# Minibinder interface with UPF0146 protein HA275_00930

The target is UPF0146 protein HA275_00930 from a Halobacteriales archaeon.

Target sequence: MHSDSTTSLLSILRPFKRLVEVGIGSRFDVAHSLSENRIIVATDIHQCNPPDGVQFVLDDICDPLLDLYSKADIIYALNLPPELHQPTLNVALQVKSKFLFTTLGNDFPEIPVRIETTPGETIYWALE

Starting binder sequence: MDDREKDRLIDEVFRREGQRPDPEIRRRLREALESVARRQGISPERFIAFLRVRLRYILDELQ

Predicted starting complex, target first:
Amino acid sequence: MHSDSTTSLLSILRPFKRLVEVGIGSRFDVAHSLSENRIIVATDIHQCNPPDGVQFVLDDICDPLLDLYSKADIIYALNLPPELHQPTLNVALQVKSKFLFTTLGNDFPEIPVRIETTPGETIYWALE
Amino acid sequence: MDDREKDRLIDEVFRREGQRPDPEIRRRLREALESVARRQGISPERFIAFLRVRLRYILDELQ
């Protein structure tokens, strides 16, 4: 909870009350911190075991249980693989959620975004 | 999935969440479950996880 990345992400995400993290993987610190007074759902195509405050559901964003996302104020994804940029945008559009993501290494956004630079992350805003 | 199994899954969700059974909440969870119950290859635990999310959203709306 003390990295520049985590600090930047929490500062950006803290205002939202219902969040869905797509592709949580093995990094639980952001979702766990947010879960104290918020509804936070986490999804991944592989089974993960986040702390109990994070509501995990096995889900493929390319074939989603859409009602997992239907009440999200924001969908967010950390180190989102390029092939998932458009599918995640499609879900966010369908459920009328905001959507932001970060990328790994040299990956570039495959969809239109606004860039927000923070000390710990480059944030790509796909739906505001 | 037959009606008794659906009710069993919903009862398990109420139990895990410490939620008192309420007919309106049960009805809404049943509608949510039926929206996904036709999908193939979904385990009982995945249905429960989905319903726990739906319950959380329902409680937030009613509060």

All structures and effects on binding described here are computed predictions, not measurements.

## Helix 3 and the preceding loop

The first candidate puts valine in place of Ala49, a residue of binder helix 3 that rests against target Val57. The result is a large predicted loss from the starting design, which remains the running best. The variant has no reliable placement on the target, perhaps because a branched side chain crowds a close approach between helix and strand.

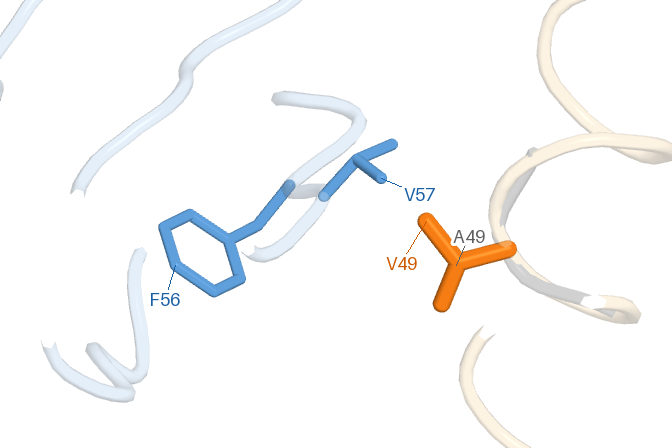
Valine (orange) in place of binder Ala49 (gray), overlaid on the earlier design's pose beside target Phe56 and Val57 (blue). In every panel, a dashed line is a polar contact in that particular model; the discussion ignores those that don't recur across predictions.

Next comes isoleucine in place of Arg39. This binder loop residue forms a salt bridge with target Asp63, hydrogen bonds to the backbone of Asp63 and Pro64, and lies against Leu65. A predicted loss follows. Isoleucine makes no lasting contact, and binder Arg46 and Tyr57 give up their hydrogen bonds to the target backbone. Binder Arg54 shifts from target Asp67 to Lys71, and binder Glu61 picks up target Arg18. Arginine's reach and charge probably help hold the whole binder in register.

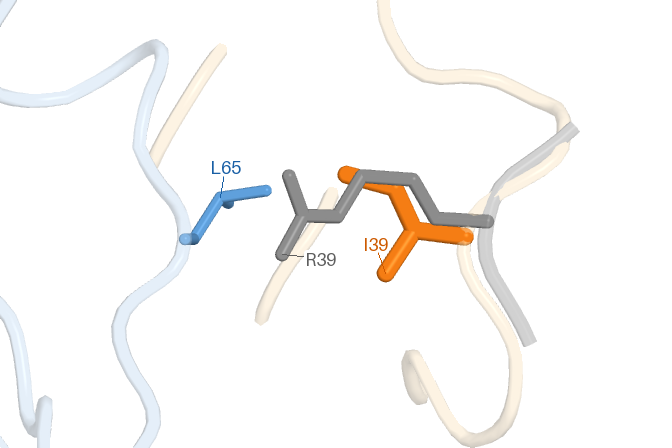
Isoleucine in place of binder Arg39 near target Leu65, with the old binder overlaid on the new pose.

Binder Asp60, on helix 3, pairs with target Arg18 and touches Ile39. Leucine in place of Asp60 brings a large predicted loss and leaves the binding mode uncertain. Leucine could in principle pack against isoleucine, but it cannot balance an arginine's charge, so the salt bridge is the likelier need here.

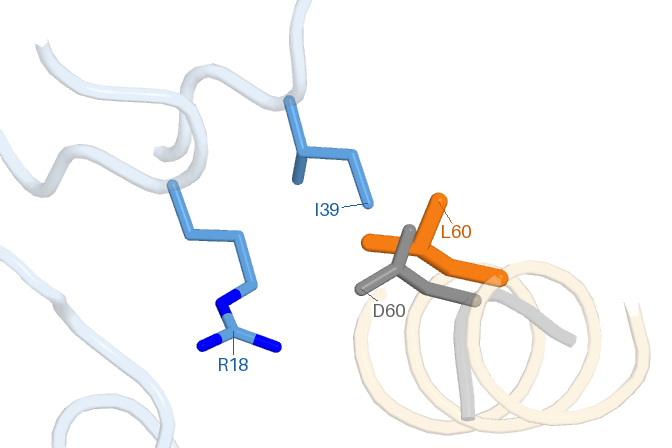
Leucine in place of binder Asp60, with target Arg18 and Ile39.

Another candidate combines lysine in place of Arg56, which lies against target Ile39 and Gln55, with leucine in place of Glu61, which forms a salt bridge with target Lys71. Together they give a large predicted loss. The lysine keeps only Gln55, and the leucine finds no stable partner. The missing packing, the missing charge pair or both could be responsible.

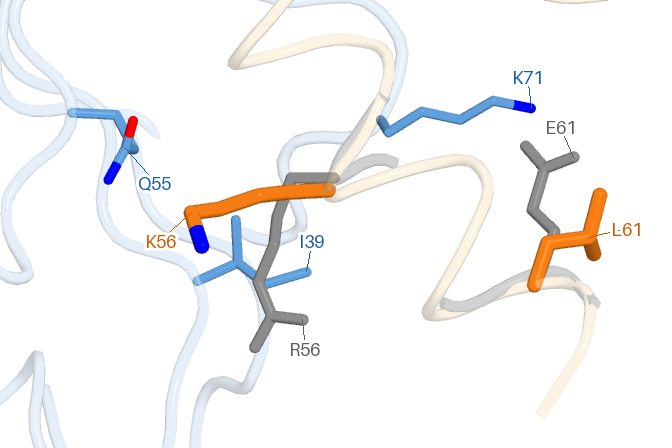
Lysine in place of binder Arg56 and leucine in place of Glu61, with target Ile39, Gln55 and Lys71.

Tyrosine in place of Ala49 sets an aromatic ring where the binder meets target Val57. The predicted loss is large, and no convincing complex emerges. As with valine, lack of room is a plausible cause.

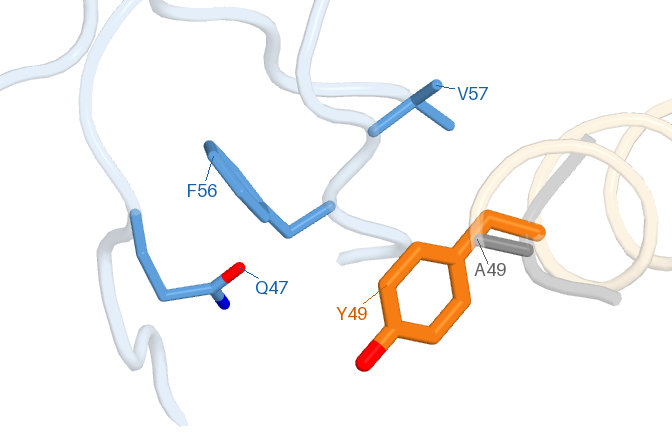
Tyrosine in place of binder Ala49, with target Gln47, Phe56 and Val57.

Isoleucine in place of Ala49, facing target Val57, is then paired with lysine in place of Arg56, facing target Ile39 and Gln55. This too is a large predicted loss, without a dependable pose. It fits crowding at binder position 49, although the lysine's share cannot be separated out.

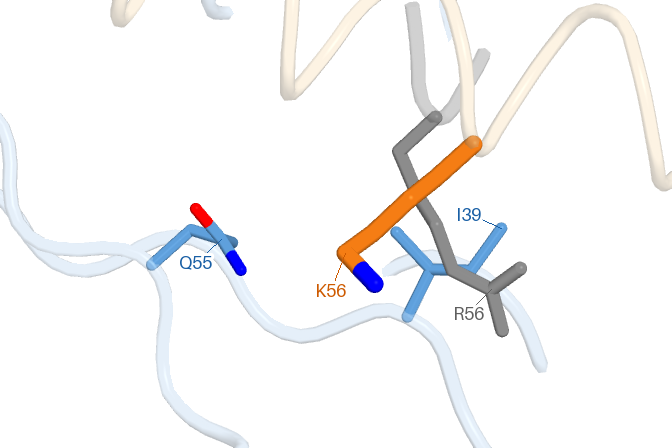
Lysine in place of binder Arg56, with target Ile39 and Gln55.

Valine in place of Arg39 changes the binder residue that engages target Asp63, Pro64 and Leu65. The candidate shows a large predicted loss. Valine does not hold on to the target, and binder Arg54 again moves from target Asp67 to Lys71. Binder Glu61 trades target Lys71 for Arg18, while binder Tyr57 loses its backbone hydrogen bond. Like isoleucine, valine appears too short and nonpolar to anchor this loop.

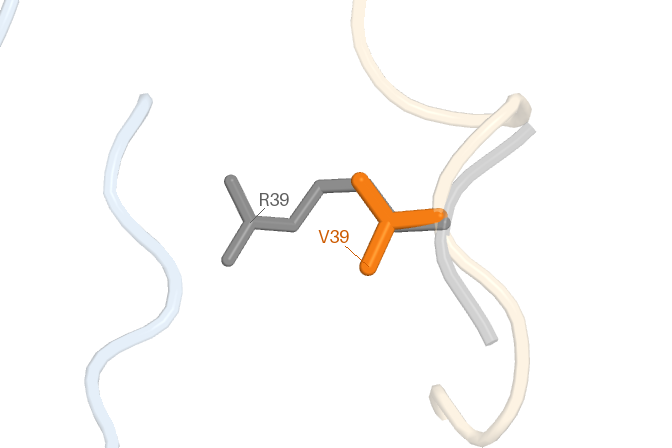
Valine in place of binder Arg39, with the old binder overlaid on the new pose and no target residue near enough to show.

## Helix 2 and target Asp67

Ser35, on binder helix 2, only grazes target Asp67. Arginine in place of Ser35 yields a predicted gain, and this candidate becomes the running best. The arginine forms a salt bridge with Asp67, apparently spanning a gap that serine is too short to close.

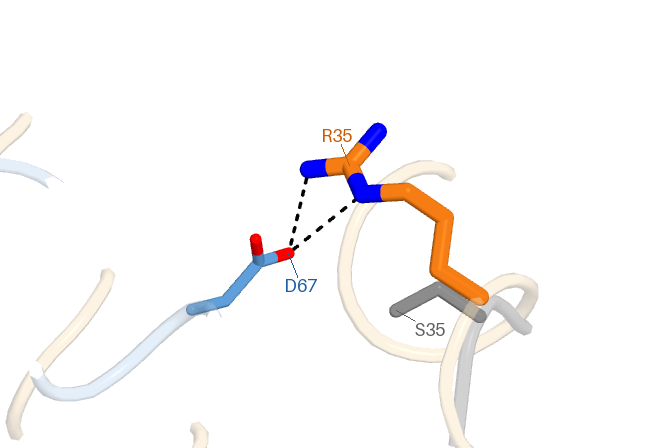
Arginine in place of binder Ser35, with target Asp67.

## The C-terminal part of helix 3

Binder Tyr57 packs against target Arg18, Ile39 and Lys71 and hydrogen bonds to the backbone of Leu68. With lysine in place of Tyr57, there is a large predicted loss relative to the Arg35 design, and the binder's placement becomes unreliable. Lysine lacks the ring and its hydroxyl, and would bring a positive charge near two basic target residues.

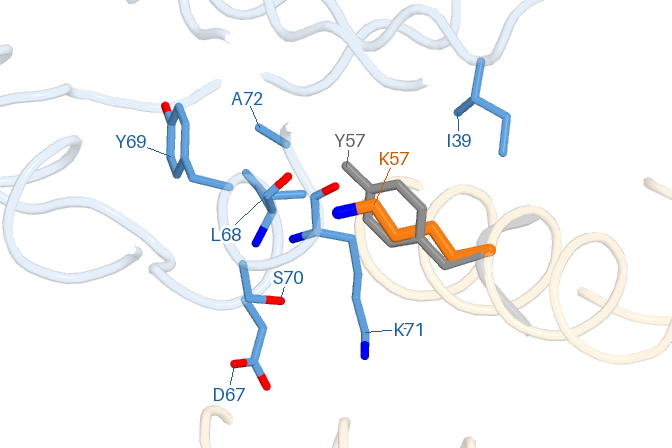
Lysine in place of binder Tyr57, overlaid on the earlier design's pose near target Ile39, Leu68 and Lys71.

Phenylalanine in place of Tyr57 removes only the hydroxyl from the same binder residue. The outcome is a large predicted loss. The ring still meets target Arg18, Ile39 and Lys71, but the hydrogen bond to Leu68 is gone. This suggests that packing alone is insufficient and that the hydroxyl secures this end of the helix.

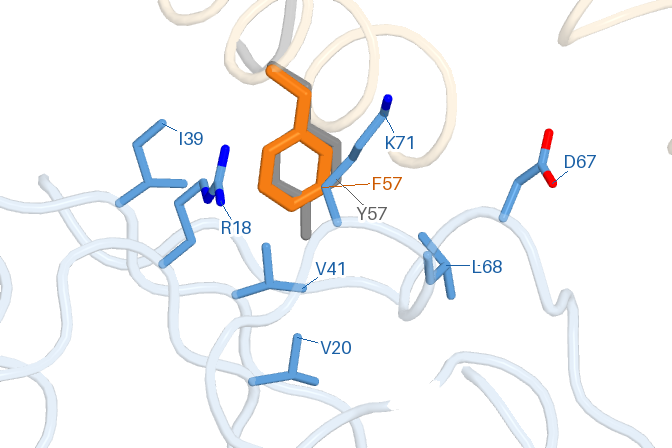
Phenylalanine in place of binder Tyr57, with target Arg18, Ile39, Leu68 and Lys71.

The next substitution is isoleucine in place of Arg56, which in the running best merely brushes target Arg38, Ile39, Gly53 and Gln55. A predicted gain makes this the running best, with Arg35 retained. Isoleucine settles against Ile39 and Gln55. Binder Arg52 adds a hydrogen bond to Gln55, while binder Tyr57 leaves target Arg18. A compact hydrophobic side chain probably fits these strand residues better than a long, flexible, charged one.

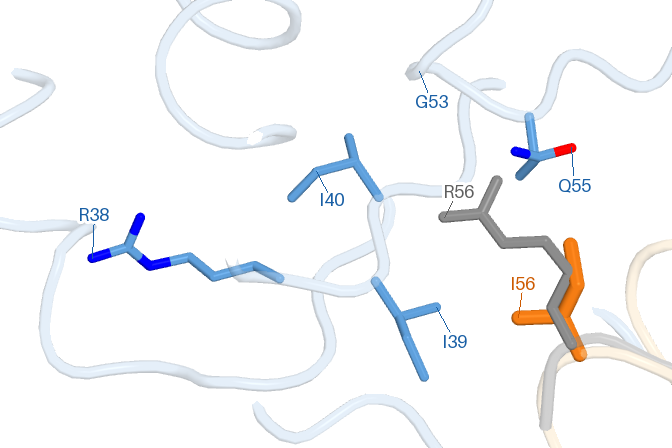
Isoleucine in place of binder Arg56, with target Arg38, Ile39, Gly53 and Gln55.

## Across the target's strands and short helix

Alanine in place of Arg35, the partner of target Asp67, comes together with isoleucine in place of Phe50, a helix 3 residue covering target Leu65, Asp67 and Leu68. The pair produces a large predicted loss. Alanine makes no persistent contact, and isoleucine reaches only Leu65. Binder Arg54 now forms a salt bridge with Asp67 and binder Tyr57 regains target Arg18, but binder Val36, Arg46 and Arg52 each lose a contact. Both substitutions shrink the interface, so neither can take the blame alone.

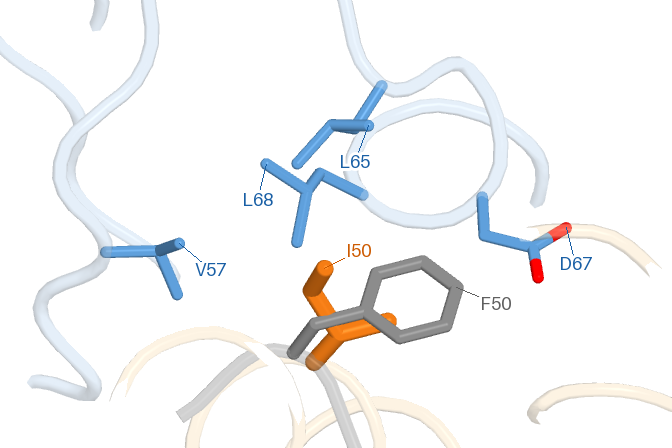
Isoleucine in place of binder Phe50, with target Val57, Leu65, Asp67 and Leu68.

A further candidate has leucine in place of Arg52, which hydrogen bonds to target Gln55, and arginine in place of Tyr57, which contacts target Ile39, Leu68 and Lys71. The predicted loss is large, with no trustworthy pose. Earlier results make the missing tyrosine a reasonable suspect, but the leucine is untested by itself.

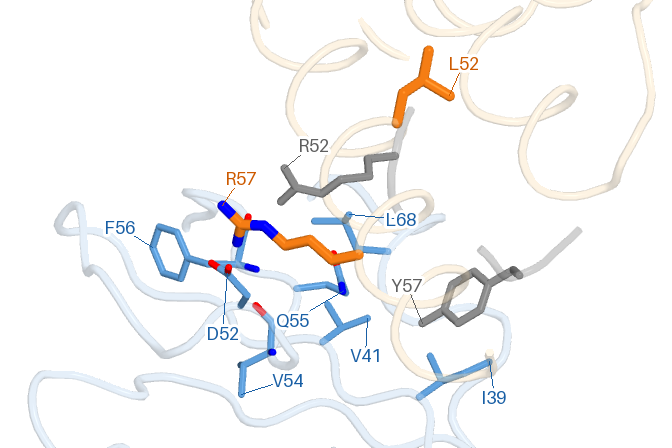
Leucine in place of binder Arg52 and arginine in place of Tyr57, overlaid on the earlier design's pose near target Ile39, Val41, Gln55 and Leu68.

Arginine in place of Phe50 and isoleucine in place of Tyr57 change the binder rings that cover target Leu65, Asp67 and Leu68 and target Ile39, Leu68 and Lys71, respectively. A large predicted loss results, and the complex is poorly defined. A charge beside the leucines and the absence of the tyrosine hydroxyl could each contribute.

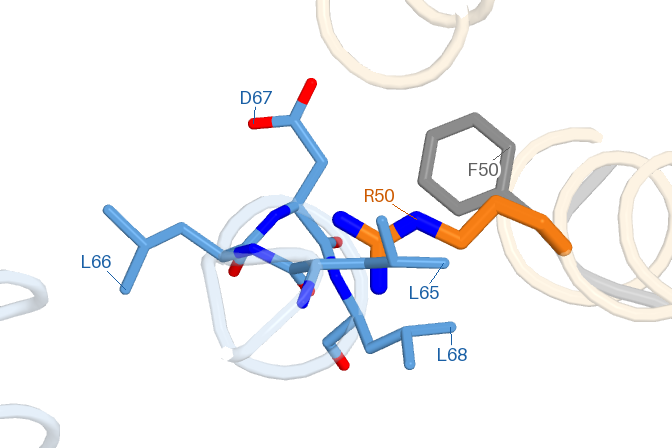
Arginine in place of binder Phe50, overlaid on the earlier design's pose near target Leu65, Leu66, Asp67 and Leu68.

Methionine in place of Ala49 presents a long, unbranched binder side chain to target Val57. It gives a predicted loss. Methionine still packs on Val57 but gains no other partner. Its flexibility may let it fit a tight space more easily than valine or tyrosine, though less well than alanine.

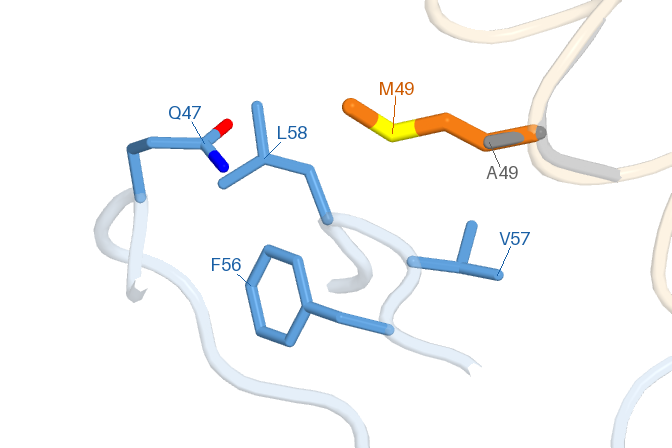
Methionine in place of binder Ala49, with target Gln47, Phe56, Val57 and Leu58.

Alanine in place of Val13, a helix 1 residue with no regular target contact, accompanies isoleucine in place of Arg54. That helix 3 arginine lies against target Asp67 and hydrogen bonds to its backbone and to Ser70. The combination gives a predicted gain and becomes the running best. Ala13 stays clear of the target and Ile54 packs against Asp67, while the hydrogen bonds of binder Arg54 and Arg52 disappear. The contacts do not explain the gain, and neither substitution is tested alone.

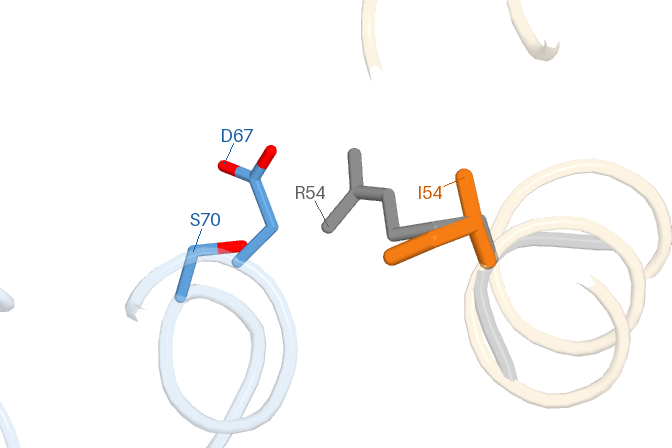
Isoleucine in place of binder Arg54, with target Asp67 and Ser70.

## The interface as a whole

The best design overall carries Ala13, Arg35, Ile54 and Ile56. It shows a large predicted gain over the start, and its interface is modelled with confidence.

Final binder sequence: MDDREKDRLIDEAFRREGQRPDPEIRRRLREALERVARRQGISPERFIAFLRVILIYILDELQ

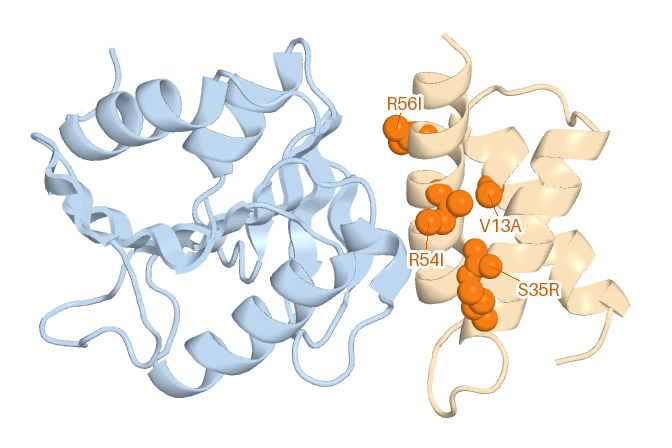
The final complex, with the target in pale blue, the binder in pale orange and side chains that differ from the start as orange spheres.

The predictions favor a largely hydrophobic face on helix 3, bordered by charges that complement the target. Binder Phe50 and Val36 cover target Leu65, and binder Val53 meets target Val41 and Leu68, although none of these is varied alone. Binder position 49 does best with a small alanine against target Val57, and position 56 with isoleucine against target Ile39 and Gln55. Binder position 57 calls for tyrosine, with its ring among target Ile39, Val41, Leu68 and Lys71 and its hydrogen bond to the Leu68 backbone. Position 54 accepts isoleucine, at least alongside Ala13.

Around that face, the favored salt bridges join binder Arg35 to target Asp67, binder Arg39 to target Asp63, and binder Asp60 to target Arg18. Binder Arg46, never varied, pairs with target Asp59 and bonds to the Leu58 backbone. The predictions argue against added bulk at binder position 49, hydrophobic replacements for binder Arg39 or Asp60, and removing the hydroxyl or ring of binder Tyr57.